Client: The target is the bacterial peptide methionine sulfoxide reductase MsrA: MIRENLNNNVREITLAGGCFWGTEMYFKAIRGVIKTEVGYANGKTQNPTYEDVCHHNTGHAEVVKVTYDNQVISLPFLLSMYFEVIDPVAVNRQGNDVGIQYRTGIYYSDPADEAVILASVQALRMEYGVPLAIEVLPLENYSAAEGYHQEYLIKNPGGYCHIGNREFKKAAVARDPSIK

The starting minibinder is: QYLPDEEIDERVREAVEIFKKTGRLMPLMPALTMASREQIERLKKKYGPLLGEKDRRHVMEIFDILL

The predicted pose of the binder on its target:
């Protein structure tokens, strides 16, 4: 089972969009997202704790590993939803959350996804007229965050969230028009 | 699998209309992932002449990234 891809339609993409509490909750609301896991990625060290990422210059981004069904939503559609909740020109920050761990990034597990990701970022770039700060890289040095952080806003509905209710409502009703 | 030519053409036409009205090009991307290399090459030829100079360069770059 480990090396067999019996579910070719089950895909994975790892997204950095600021505080992973809010971004996880947002992605979970999207029809076609099967599973989310929050973690740390694309830093210099392995197996960092939350404390390490925040205070010890490990270079990791806070990320959400998104597992989705590409028969329900396509990667470009999922990326279009991600673009709605980030500031793509902000460097090492999202909203009031400042730090390298809050940078934007799209970290792929399948190299075949790179072209689609780059093309999607290029399409977004046309709207802004300036260089975007979104990293596009292979996923590296991924560590799942502590259990306390997983599904945080489900467990703690009044918790901190950098994403507004309007965006959550949009996510819940969003449908990929390219998929029937 | 890839969609038939007729369906790809319809989806791309709709996305180009959205682009003309809003300046947003992201709606083009889902259609292109459902298109074969041959279909993307055909779309590139079809829509290249229909776009203004600045828009053509950006849209063609997206096609070229995917090819």

Consultant: All structures and effects discussed here are computed, not measured in an experiment.

Client: The first round is R24->S. This binder loop arginine forms salt bridges with the target's E84 and E127. What happens?

Consultant: Predicted affinity decreases sharply, and no reliable bound arrangement emerges. Serine is short and neutral, so it probably cannot replace a positive charge that reaches those glutamates.

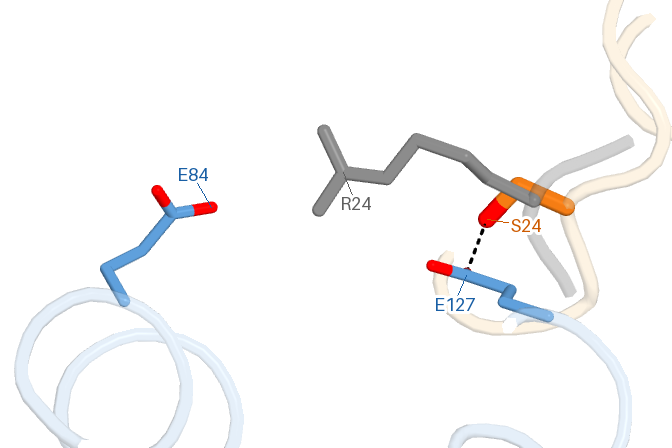
R24->S is shown by target E84 and E127, with the old side chain gray, the new one orange and target residues blue. These views use one predicted model apiece and draw its polar contacts as dashes; the description keeps to bonds found in a majority of the models.

Client: What about H58->M, in the binder's fourth helix? The histidine rests against target M126.

Consultant: That is a large predicted loss, and the binder cannot be placed with confidence. Methionine is flexible and may be a poor substitute for a flat, partly polar ring.

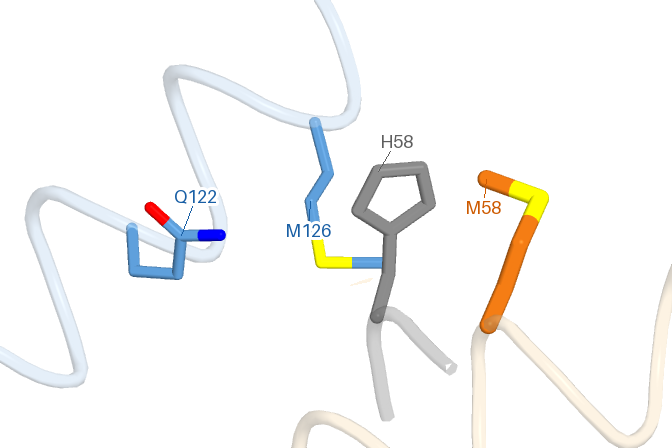
H58->M is shown with target Q122 and M126.

Client: And R24->E, at the arginine that pairs with target E84 and E127?

Consultant: It is expected to hurt badly, again leaving no trustworthy complex. Glutamate could repel the acidic pair, but neutral serine also fares poorly, so the missing positive side chain is the likelier common cause.

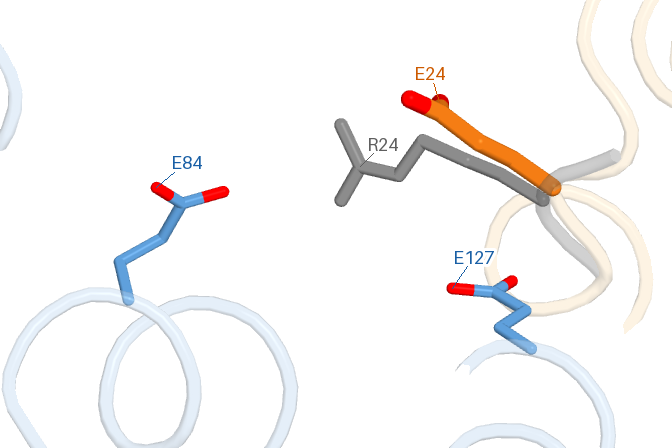
R24->E is shown with target E84 and E127.

Client: How does H58->I do, replacing the ring beside target M126?

Consultant: It is predicted to be very damaging, with the binding geometry unresolved. Neither a flexible nor a branched hydrophobic residue replaces histidine, which suggests that its shape or polarity matters.

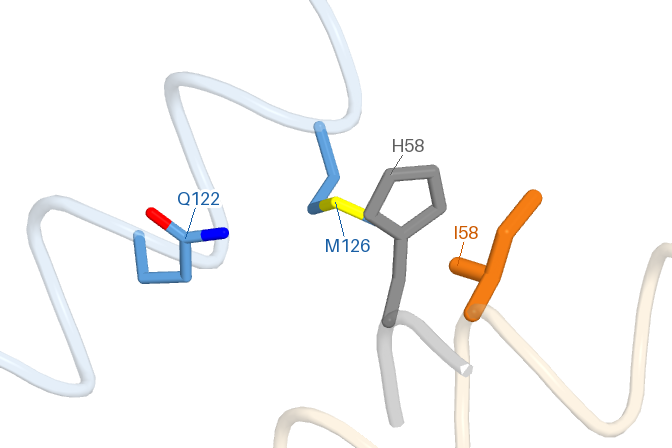
H58->I is shown with target Q122 and M126.

Client: Also in the fourth helix, I65 lies against target A115, L118, A119 and Q122. What does I65->V do?

Consultant: It is predicted to impair binding severely. There is no dependable structure to inspect, but valine is a carbon shorter and may leave this largely nonpolar patch underfilled.

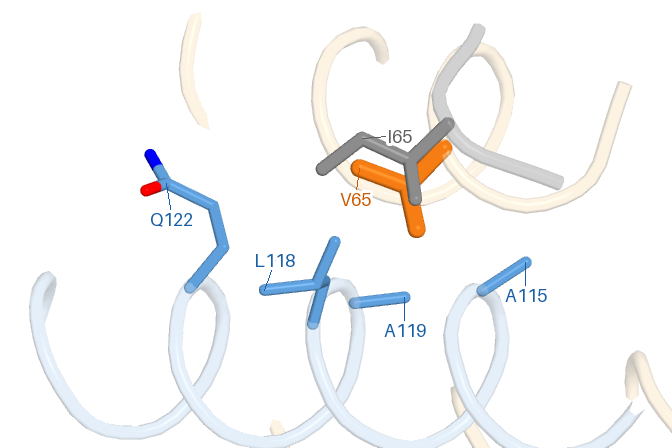
I65->V is laid onto the earlier design's pose, with target A115, L118, A119 and Q122.

Client: In the binder's second helix, M29 touches target P76, A119 and S120. What comes of M29->V?

Consultant: Predicted affinity increases greatly, and this variant becomes the parent, the design on which substitutions are made. V29 keeps P76 and A119 but gives up S120, while binder M26 gains contact with P76 and binder T33 loses it. The compact valine may let the helix settle more comfortably against the target.

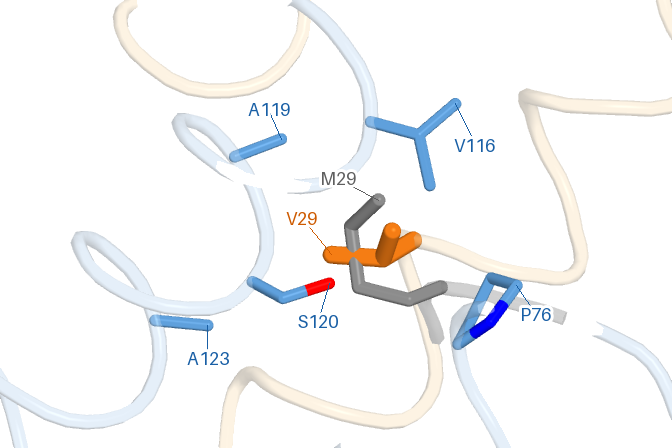
M29->V is shown with target P76, V116, A119, S120 and A123.

Client: Next is L25->E. This binder loop leucine sits against target A123 and M126.

Consultant: The predicted loss is large, and no convincing bound state appears. Pressing a carboxylate against these nonpolar side chains would probably strip away its water without offering a partner in return.

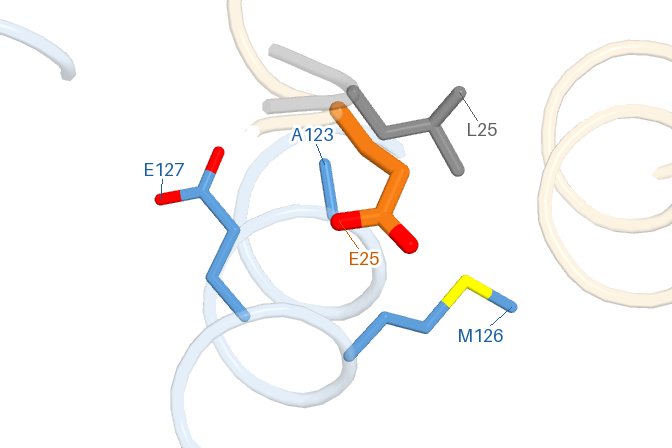
L25->E is shown with target A123, M126 and E127.

Client: R11, in the binder's first helix, hydrogen-bonds to the backbone of target S178 and lies near the similarly charged K180. How does R11->N fare?

Consultant: It is expected to hurt. N11 makes no lasting contact with the target, and binder T33 loses its contact with V116. Those losses may contribute, and any relief from charge repulsion seems too small to compensate.

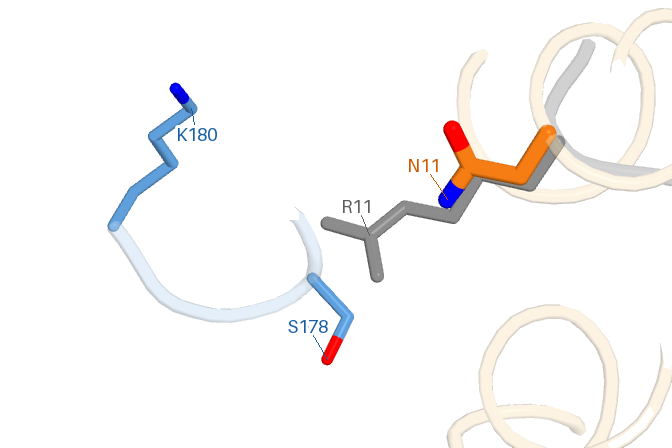
R11->N is shown with target S178 and K180.

Client: What about I40->K, in the binder's third helix? The isoleucine has no consistent contact with the target.

Consultant: It is predicted to be advantageous, so K40 joins V29 in the parent. The lysine has no consistent target contact either, so the contacts do not explain the gain. A charged residue may simply suit a position away from the interface.

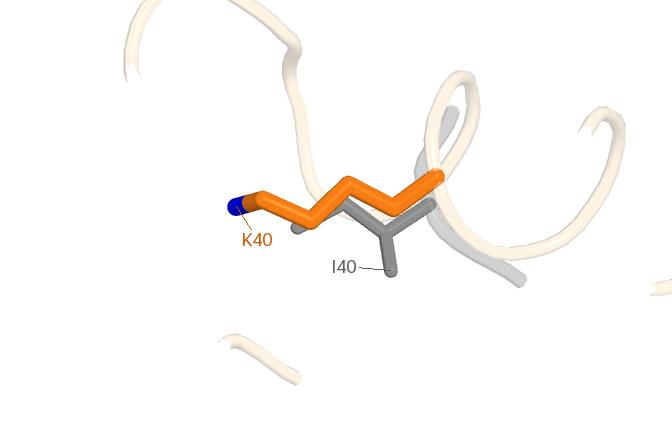
I40->K is shown, with no target residue close enough to be drawn.

Client: In this parent, I62 of the fourth helix meets target A119, Q122 and A123. What happens with I62->H?

Consultant: Predicted affinity decreases steeply, and the binder's placement becomes uncertain. A polar ring probably fits poorly where an aliphatic side chain nestles against the alanines.

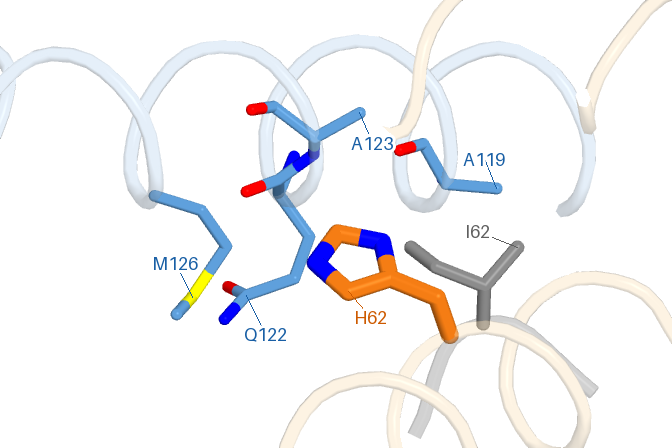
I62->H is laid onto the earlier design's pose, with target A119, Q122, A123 and M126.

Client: Binder R24 now only grazes target E127. What does R24->K do?

Consultant: It is predicted to be tolerated, with no clear change, and the parent keeps arginine. K24 forms a salt bridge with E127. Together with serine and glutamate, this points to a preference for a long, positive side chain, although those substitutions belong to the starting design.

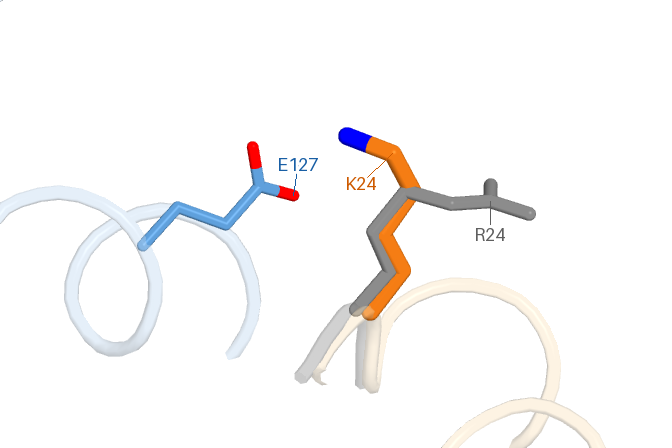
R24->K is shown with target E127.

Client: This round repeats I65->V on the current parent, where I65 still touches target A115, L118, A119 and Q122. How does it fare here?

Consultant: Once more there is a large predicted loss. V65 holds on to L118 and A119 but not A115 or Q122, and binder E61 no longer leans on Q122. Isoleucine's extra reach appears necessary to span the patch.

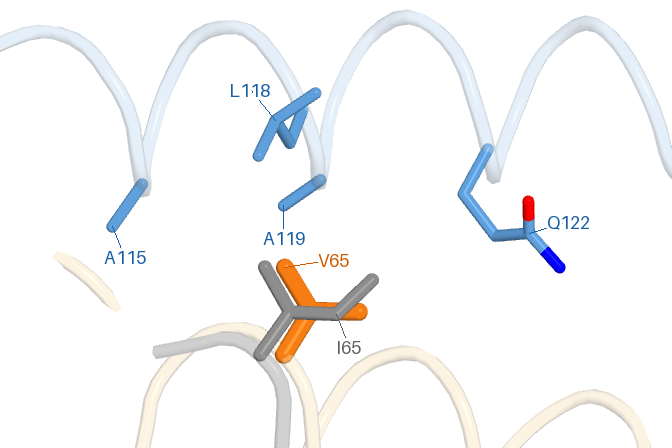
I65->V is shown with target A115, L118, A119 and Q122.

Client: And E61->N? That glutamate, in the binder's fourth helix, lies against target Q122 and hydrogen-bonds to it.

Consultant: Predicted affinity is about the same, so the parent stays. N61 only brushes Q122, which suggests that the hydrogen bond adds little overall, perhaps because water can satisfy the same groups.

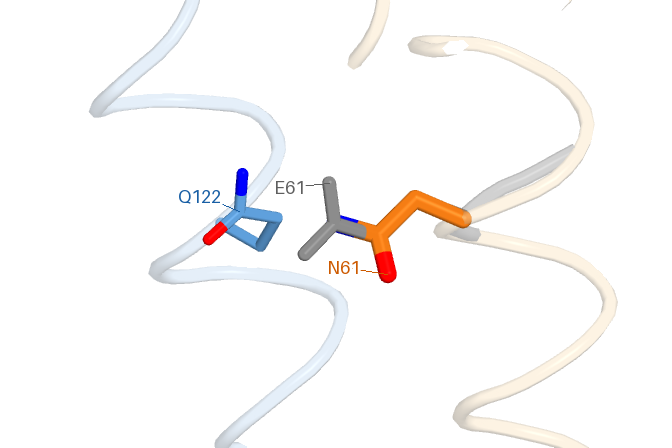
E61->N is shown with target Q122.

Client: What about R11->M? The binder's arginine rests on target S178 and hydrogen-bonds to its backbone.

Consultant: It is predicted to impair binding greatly. M11 still touches S178, but its side chain cannot donate a hydrogen bond, and a salt bridge gained between binder R24 and target E127 does not compensate. A nonpolar side chain may be unwelcome beside this polar loop.

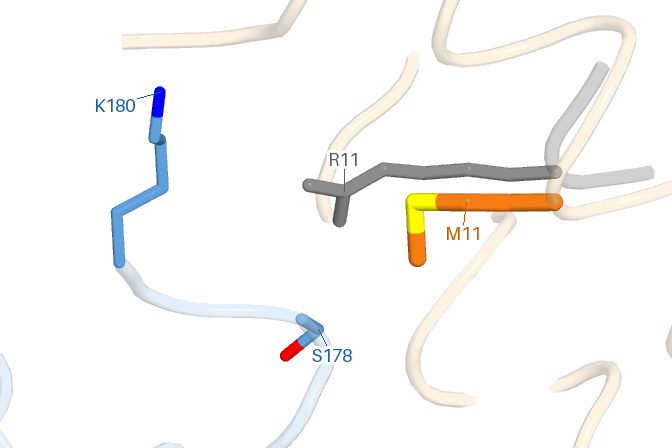
R11->M is shown with target S178 and K180.

Client: P30, in the binder's second helix, contacts target P76. What is the outcome of P30->M?

Consultant: It is predicted to improve binding, and M30 is carried into the parent. Methionine keeps P76 and also reaches target F77 and P177, while binder T33 regains P76. The longer side chain probably covers more nonpolar surface between the target's helix and loop, and removing proline may also ease the binder's helix.

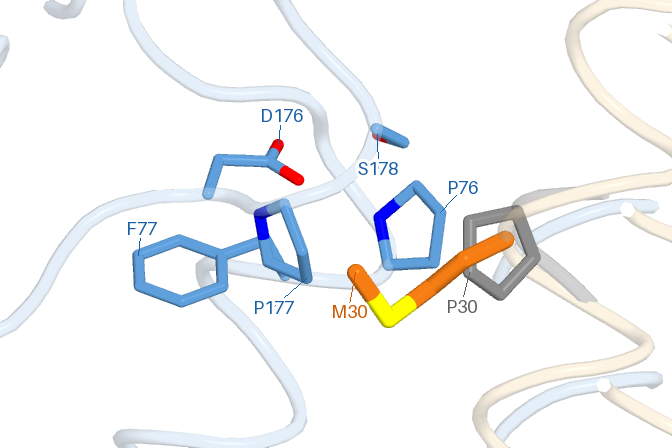
P30->M is shown with target P76, F77, D176, P177 and S178.

Client: And R11->S? In this parent the arginine still touches target S178 and bonds to its backbone.

Consultant: Predicted affinity is essentially unchanged, and R11 is retained. S11 has no persistent target contact, so the hydrogen bond looks dispensable here, and its loss alone is an unlikely explanation for asparagine and methionine. The parents differ, and M30 may now support the same target loop, but the contacts do not settle this.

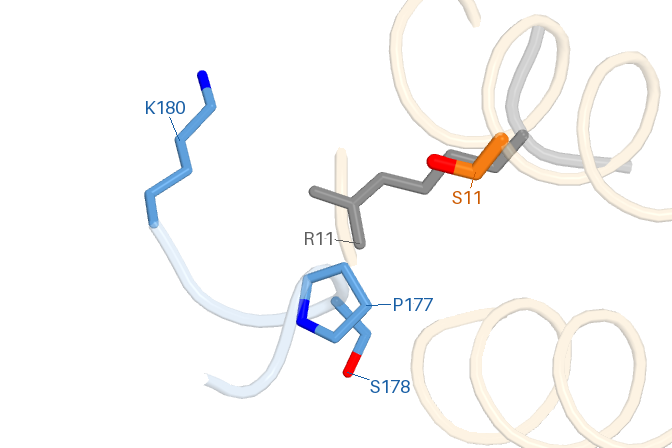
R11->S is shown with target P177, S178 and K180.

Client: Which design is best overall?

Consultant: The one combining M29->V, I40->K and P30->M, which has a confidently modelled interface and a large predicted gain over the start: QYLPDEEIDERVREAVEIFKKTGRLMPLVMALTMASREQKERLKKKYGPLLGEKDRRHVMEIFDILL

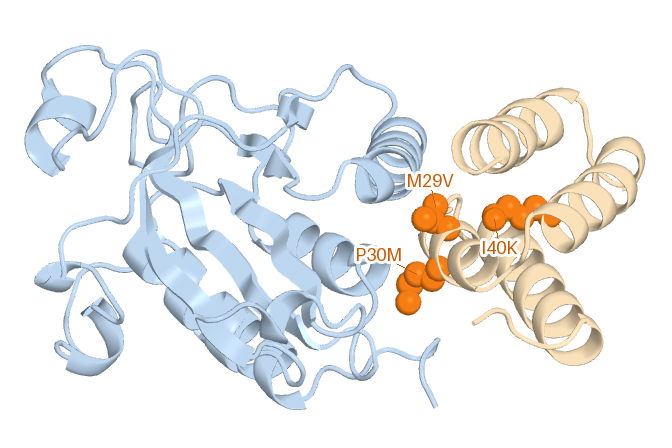
The whole final complex is shown with the target pale blue, the binder pale orange and the side chains that differ from the start as orange spheres.

Client: So what does this target want from a binder?

Consultant: The predictions favor closely fitted nonpolar side chains against the target's helices. On the binder, that means leucine at 25 against target A123 and M126, isoleucine at 62 near Q122, and isoleucine at 65 spanning A115, L118, A119 and Q122. Around target P76, they favor compact valine at binder position 29 and a longer methionine at 30 that reaches F77 and P177. Binder M26, T33 and L66 also line the interface, but no substitution tests them.

Among the binder's polar residues, the predictions favor histidine at 58 beside target M126, arginine or lysine at 24 near target E127, and lysine over isoleucine at 40, away from the interface. Position 61 accepts asparagine, and position 11 accepts serine, at least alongside M30.

They argue against serine or glutamate at 24, an acid at 25, methionine or isoleucine at 58, histidine at 62, valine at 65, and asparagine or methionine at 11. Hydrophobicity alone seems insufficient, since size and shape also have to suit each site.